The target is a class IV adenylate cyclase from Acidobacteriota, or possibly one domain of that protein. The binder, an antibody Fv, meets it at a site made of a helical stretch, neighbouring strands and loops, with both charged and aromatic side chains.

Target sequence: MNDWLEIEKKYRLDARKYREVLSTLFELKAEFIGEDFEENKLFTNDYLTEKRAVLRLRKTTKGGFLTYKCRIQNNIGIKQQIEYETEVSDPAATEKIIENIGLKLRIIYEKRRKTWKLRNAEIVLDELPFGFFMEIEGSINAISEVEALLGADEYPVEHETYPNLTLRYGKENQGVIEARF

Starting Fv: VH: EVQLQESGPSLVKPSQTLSLTCSVTGDTRFGSWGSWIRKFPGNKLEYMGYIFSNGEKYYHPSLKSRISITRDTSKNQHYLQLSSVTTEDTATYYCANDDYKYWGEGTLVTVSA VL: DIVLTQSPATLSVTPGDSVSLSCRASQSVKMNLHWYQQKSHESPRLLIKYASMLESGIPSRFSGSGSGTDFTLSINSVETEDFGMYFCQQSKNDPFTFGGGTKLEIK

Nothing here is measured: every structure and every effect on binding is a computed prediction. Binder residues carry H: or L: for the heavy or light chain, and target residues have no prefix. Numbering runs sequentially along each chain and follows no antibody scheme. Each candidate is made from, and compared with, the parent sequence, meaning the best design so far.

Q: Could you tell me whether L:p.Tyr50Ile, in CDR-L2, is likely to hurt the interaction with the target?

A: Yes, it is predicted to hurt it badly, and the parent sequence stays. L:Tyr50 rests against Ser23 and Phe26 on the target's helix. With isoleucine, the complex cannot be placed with confidence, so there are no reliable new contacts to read. A short, branched side chain may be a poor substitute for a flat ring beside Phe26.

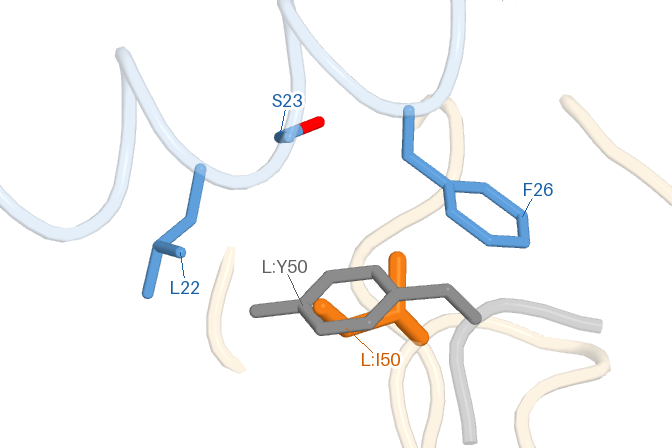
L:p.Tyr50Ile near Leu22, Ser23 and Phe26, with the old side chain in gray, the new one in orange and the target's residues in blue. In every panel, a dashed line is a polar contact in that particular model; the text goes by what most predictions agree on, which may be fewer bonds.

Q: If we make H:p.Phe52Tyr, in CDR-H2, do we lose affinity?

A: No, we gain predicted affinity, and this candidate becomes the parent sequence. The ring still lies against Phe132, and tyrosine adds a hydrogen bond to the backbone of Leu128. The new hydroxyl plausibly supplies a polar anchor at no cost to aromatic packing. The gain comes even though H:Tyr50 loses its hydrogen bond to Arg19.

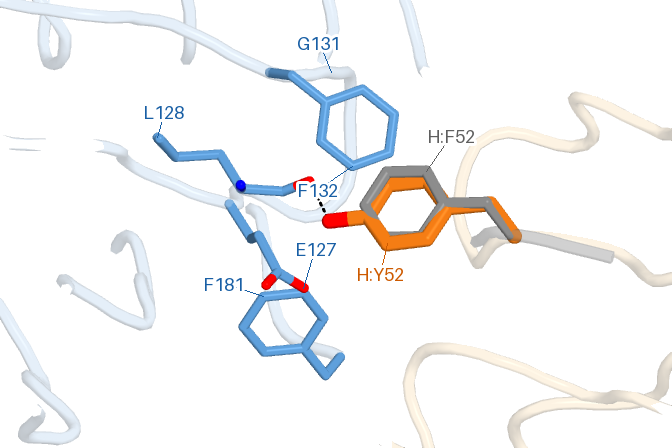
H:p.Phe52Tyr with the target's Glu127, Leu128, Gly131, Phe132 and Phe181.

Q: Which direction does binding move with H:p.Tyr52Asn?

A: Downward in the prediction, so we keep the tyrosine. Asparagine still touches Phe132, but the bond to the Leu128 backbone is gone, while L:Tyr50 picks up contact with Ser23. Polarity alone seems insufficient at H:52: the ring probably provides both a broad packing surface and the reach to deliver a hydroxyl.

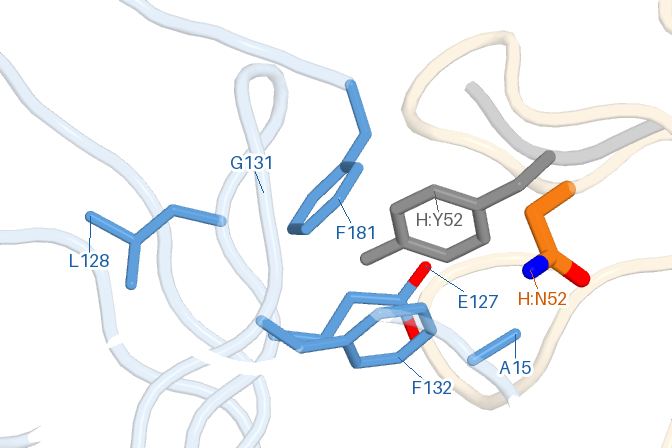
H:p.Tyr52Asn with the target's Ala15, Leu128, Phe132 and their neighbours.

Q: True or false: L:p.Asp94Gly, in CDR-L3, would cost the binder some of its binding to the target.

A: True, modelled binding is lost, and the mutation is dropped. In the parent sequence, L:Asp94 forms salt bridges with Arg16 and Arg19. Glycine has no side chain to offer them and makes no lasting contact. Losing this charge pairing is the likely cause, and a new contact between L:Met53 and Phe32 does not make up the difference.

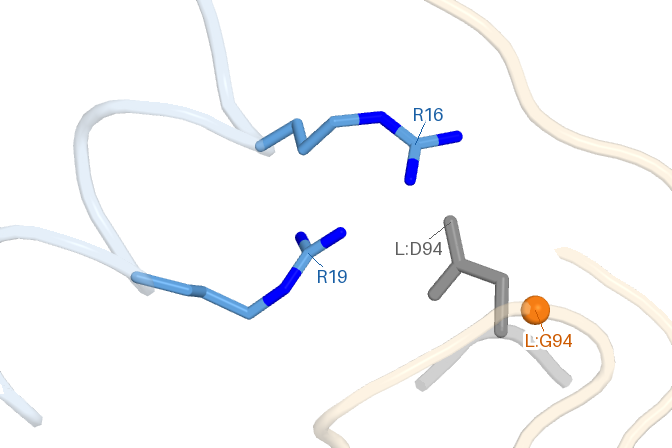
L:p.Asp94Gly beside the target's Arg16 and Arg19.

Q: Is H:p.Asn54Phe, in CDR-H2, likely to hurt the interaction?

A: Yes, it likely does, and the parent sequence is unchanged. H:Asn54 lies against Phe130, whereas phenylalanine spreads across Phe130, Gly131 and Phe132. Wider contact looks like an improvement, so the contacts alone do not explain the result. One possibility is that this spot beside the target's loop prefers a side chain that can hydrogen-bond.

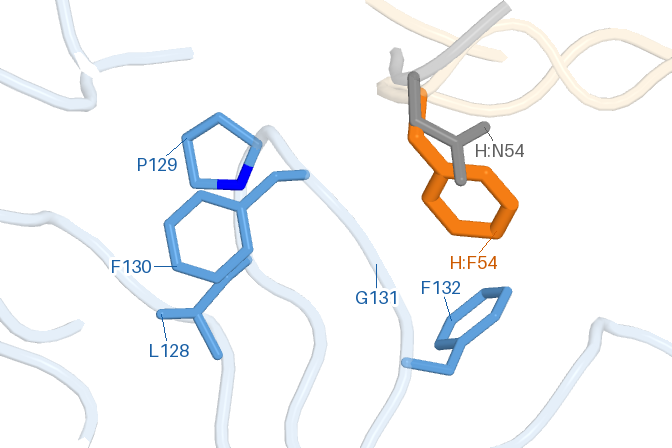
H:p.Asn54Phe along the target's stretch from Leu128 to Phe132.

Q: If we make L:p.Asn32Asp, in CDR-L1, do we lose affinity?

A: No, computed affinity rises, and the aspartate joins H:Tyr52 in the parent sequence. Both the old and new residues hydrogen-bond to Ser23. A carboxylate may accept the serine's hydrogen more strongly than an amide of similar shape, though the unchanged contact cannot establish that. Elsewhere, H:Tyr50 regains its bond to Arg19 and H:Asn54 leaves Phe130.

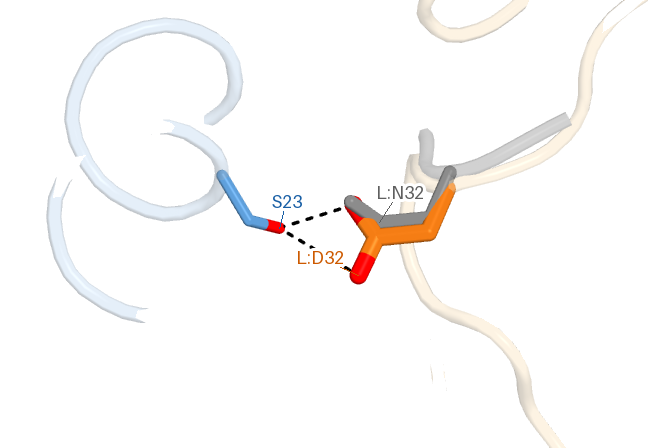
L:p.Asn32Asp beside the target's Ser23.

Q: Which direction does binding move with L:p.Met31Ile, also in CDR-L1?

A: Nowhere much; predicted binding stays about flat, and methionine remains. L:Met31 leans on Glu27, and isoleucine touches Phe26 as well. H:Asn54 also returns to Phe130, and L:Tyr50 meets Ser23. Either hydrophobic side chain appears adequate against this part of the helix, and the extra contacts bring no clear benefit.

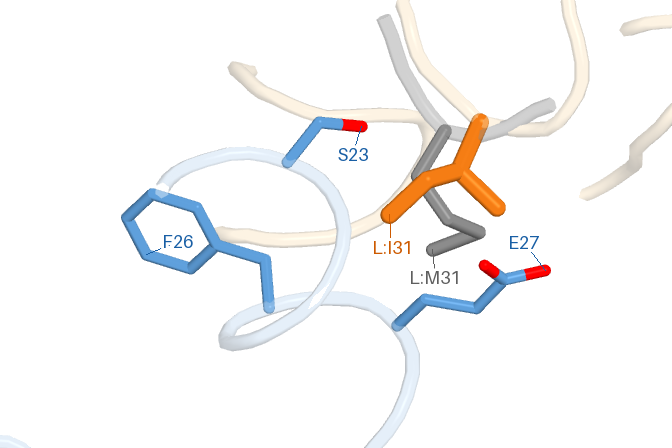
L:p.Met31Ile with the target's Ser23, Phe26 and Glu27.

Q: True or false: H:p.Glu56Pro, in CDR-H2, would cost the binder some of its binding.

A: True, the prediction is weaker binding, so glutamate stays. H:Glu56 hydrogen-bonds to the backbone of Ala15, while proline holds no steady contact with the target. The rest of the loop finds new partners, with H:Ser53 bonding to Arg112 and H:Asn54 to the Leu128 backbone. These apparently fail to replace the attachment at Ala15, and proline's rigidity may add a cost.

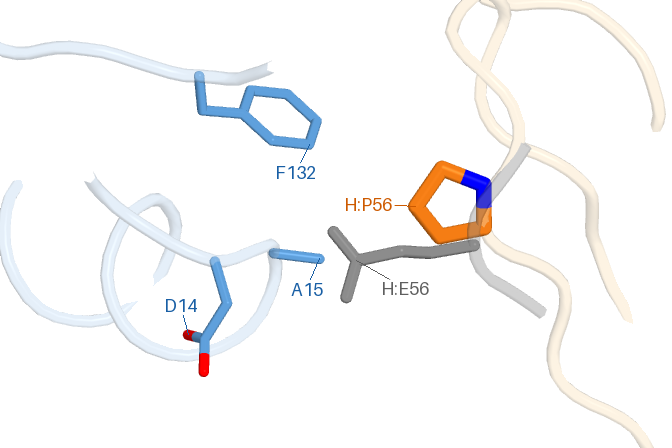
H:p.Glu56Pro with the target's Asp14, Ala15 and Phe132.

Q: Would you expect H:p.Glu56Met to hurt the interaction?

A: Yes, the predicted loss is large, and the candidate is set aside. Methionine trades the Ala15 backbone bond for packing against Phe132, and H:Ser53 loses contact with Glu127. A carboxylate is well suited to accepting a backbone hydrogen bond, a job this hydrophobic side chain does poorly. The contacts do not show why the loss is so large.

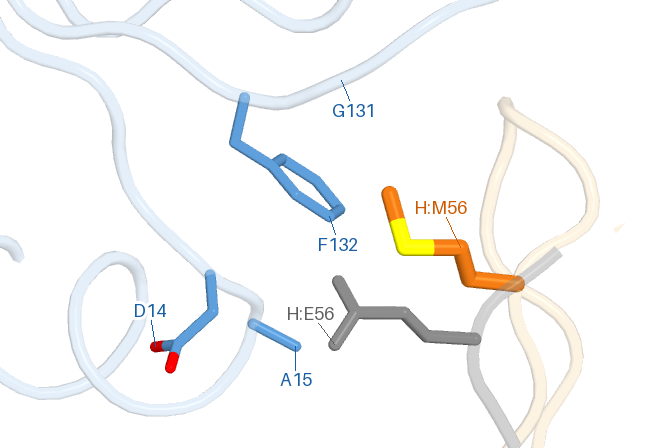
H:p.Glu56Met with the target's Asp14, Ala15, Gly131 and Phe132.

Q: If we make L:p.Tyr50Phe, do we lose affinity?

A: No, predicted affinity is roughly kept, though without a gain the parent sequence retains tyrosine. L:Tyr50 now sits against Leu22 and Phe26, and phenylalanine covers these along with Ser23. Taken with the isoleucine result, this suggests that the aromatic ring matters at L:50 and the hydroxyl is dispensable.

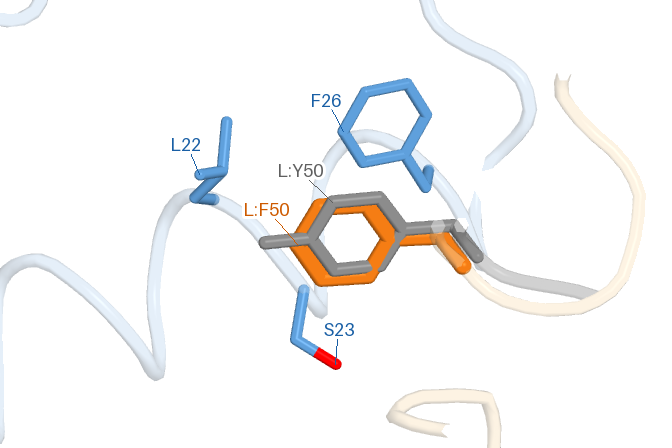
L:p.Tyr50Phe against the target's Leu22, Ser23 and Phe26.

Q: Which direction does binding move with L:p.Lys30Arg, in CDR-L1?

A: It stays about level in the model, and lysine is retained. L:Lys30 only grazes Glu27, whereas arginine forms a salt bridge with it and a hydrogen bond to Thr24. Meanwhile H:Tyr50 and H:Tyr52 lose their bonds to Arg19, and H:Trp33 gains contact with Ala15 and Phe132. Gains and losses may cancel, which is a reason to look beyond the mutated residue.

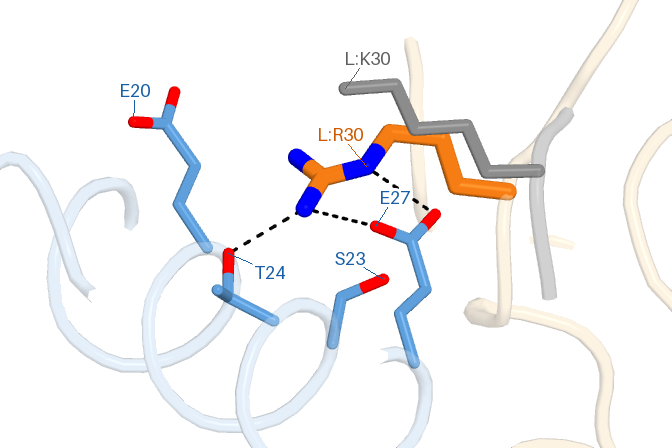
L:p.Lys30Arg with the target's Glu20, Ser23, Thr24 and Glu27.

Q: True or false: L:p.Asp94Ser would cost the binder some of its binding.

A: True, computed binding falls, and aspartate stays. In this parent sequence L:Asp94 pairs with Arg19. Serine makes no persistent contact, and the bond from H:Tyr50 to Arg19 also disappears. Since a small polar residue falls short just as glycine does, the negative charge is probably what this position contributes.

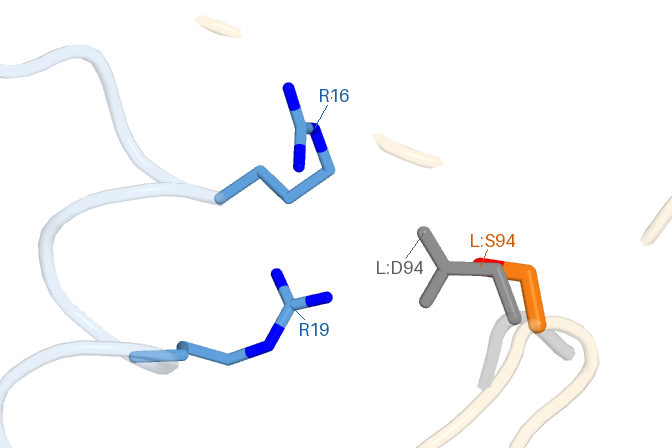
L:p.Asp94Ser beside the target's Arg16 and Arg19.

Q: Could you tell me whether H:p.Glu56Lys is likely to hurt the interaction?

A: Yes, it is expected to hurt it, so the parent sequence stands. The nearby Asp14 might seem to invite a positive charge, but lysine settles on no target residue. The Ala15 backbone bond goes, as do the bonds from H:Tyr50 and H:Tyr52 to Arg19. Proline, methionine and lysine all lose the Ala15 bond, which points to a need for a hydrogen-bond acceptor here.

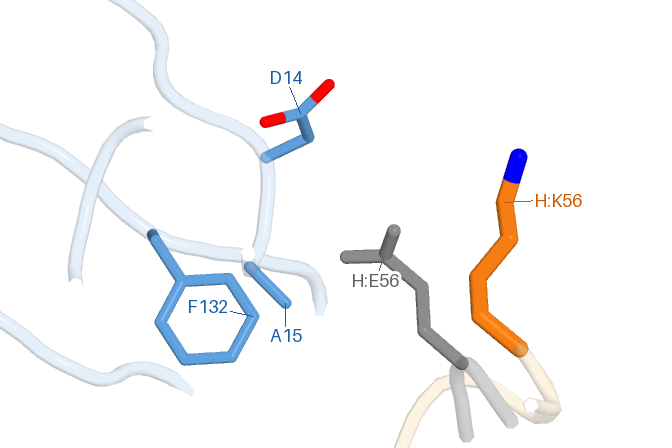
H:p.Glu56Lys with the target's Asp14, Ala15 and Phe132.

Q: If we make H:p.Ser53Tyr, in CDR-H2, do we lose affinity?

A: No, modelled affinity is about the same, and serine is kept. H:Ser53 hydrogen-bonds to Glu127 and touches Phe181. Tyrosine gives up Glu127, lies against Pro129 and Phe181, and bonds to the backbone of Arg180. Elsewhere, L:Lys30 gains a salt bridge to Glu27 while H:Tyr52 loses its bond to Arg19. There seems to be room for a large residue, but the exchange comes out even.

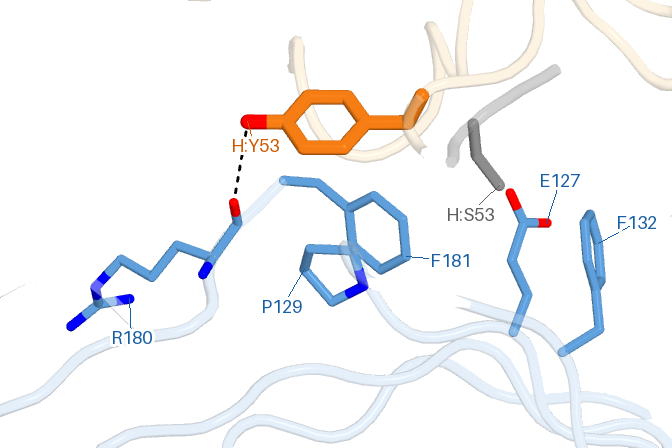
H:p.Ser53Tyr with the target's Glu127, Pro129, Phe132, Arg180 and Phe181.

Q: Which direction does binding move with H:p.Asn54His?

A: Upward, by prediction, and histidine enters the parent sequence. H:Asn54 at this point touches Gly131 and Phe132. Histidine covers those and Phe130, and hydrogen-bonds to Glu127 through both its side chain and its backbone. H:Ser53 switches from Glu127 to Arg112, which the H:Gly31 backbone also engages, while H:Tyr52 lets go of Arg19. Phenylalanine covers the same stretch and fares worse than asparagine, so the imidazole's ability to bond as well as pack is the likely advantage.

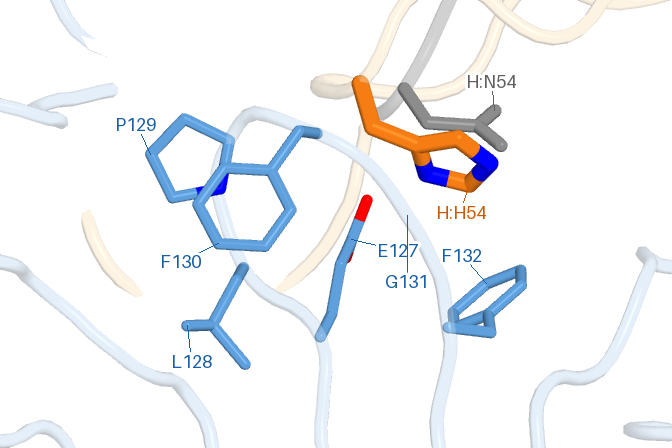
H:p.Asn54His along the target's stretch from Glu127 to Phe132.

Q: True or false: H:p.Ser32Leu, in CDR-H1, would cost the binder some of its binding.

A: True, predicted binding drops, and the mutation is not kept. H:Ser32 only brushes Arg112 and Glu127, while leucine reaches Phe181. However, Arg112 loses its hydrogen bonds with H:Ser53 and the backbones of H:Arg29 and H:Gly31, and pairs with H:Asp98 instead. H:Asp99 also comes close to the like-charged Glu35. The added bulk probably disturbs the loop's fit around Arg112.

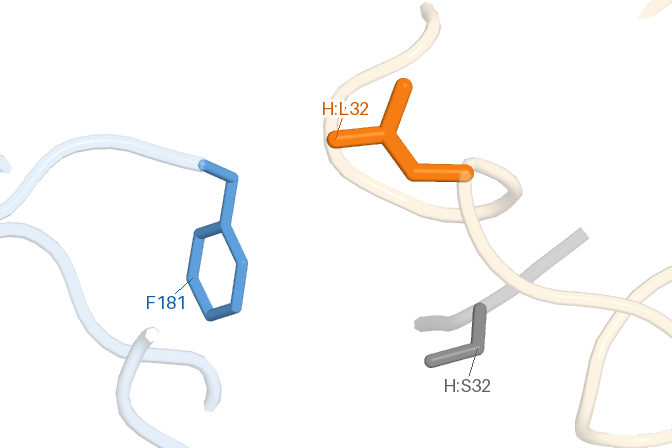
H:p.Ser32Leu near the target's Phe181, with the old binder laid onto the new pose.

The best design carries H:p.Phe52Tyr + H:p.Asn54His + L:p.Asn32Asp. It is predicted to bind far better than the starting Fv, and its interface is modelled with confidence.

Final Fv: VH: EVQLQESGPSLVKPSQTLSLTCSVTGDTRFGSWGSWIRKFPGNKLEYMGYIYSHGEKYYHPSLKSRISITRDTSKNQHYLQLSSVTTEDTATYYCANDDYKYWGEGTLVTVSA VL: DIVLTQSPATLSVTPGDSVSLSCRASQSVKMDLHWYQQKSHESPRLLIKYASMLESGIPSRFSGSGSGTDFTLSINSVETEDFGMYFCQQSKNDPFTFGGGTKLEIK

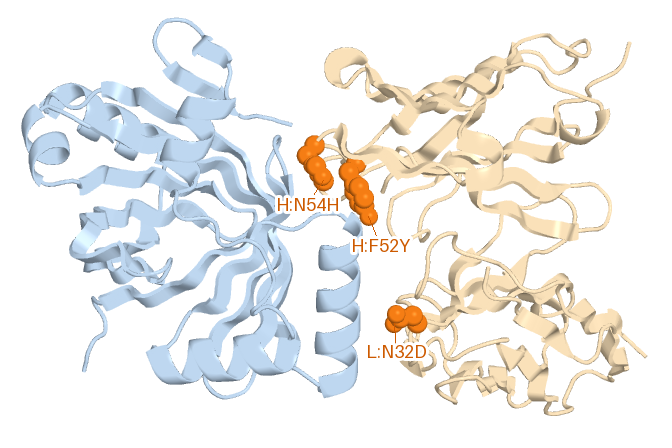
The whole final complex, with the target in pale blue, the binder in pale orange and the side chains that differ from the start as orange spheres.

Along the target's helix, the predictions favor an aromatic ring at L:50 against Phe26, flanked by hydrophobic residues at L:31 and L:53. They favor aspartate at L:32 for Ser23 and at L:94 for Arg16 and Arg19, with H:Tyr50 and L:Phe96 also meeting Arg19. Glutamate is preferred at H:56, bonding to the Ala15 backbone despite the like charge of Asp14.

Around Glu127 and Phe132, they favor rings that can also hydrogen-bond: tyrosine at H:52 and histidine at H:54. The Tyr52 bond to Leu128 is absent from the final model, however, where that ring rests on Ala15 and Phe132. A small residue at H:32 appears to let the CDR-H1 backbone hold Arg112, while H:Arg29 and H:Phe30 lie against Phe37. L:30, L:31 and H:53 tolerate the alternatives tried.

The predictions discourage removing the ring at L:50 or H:52, giving up the carboxylate at L:94 or H:56, placing a purely hydrophobic ring at H:54, and adding bulk at H:32.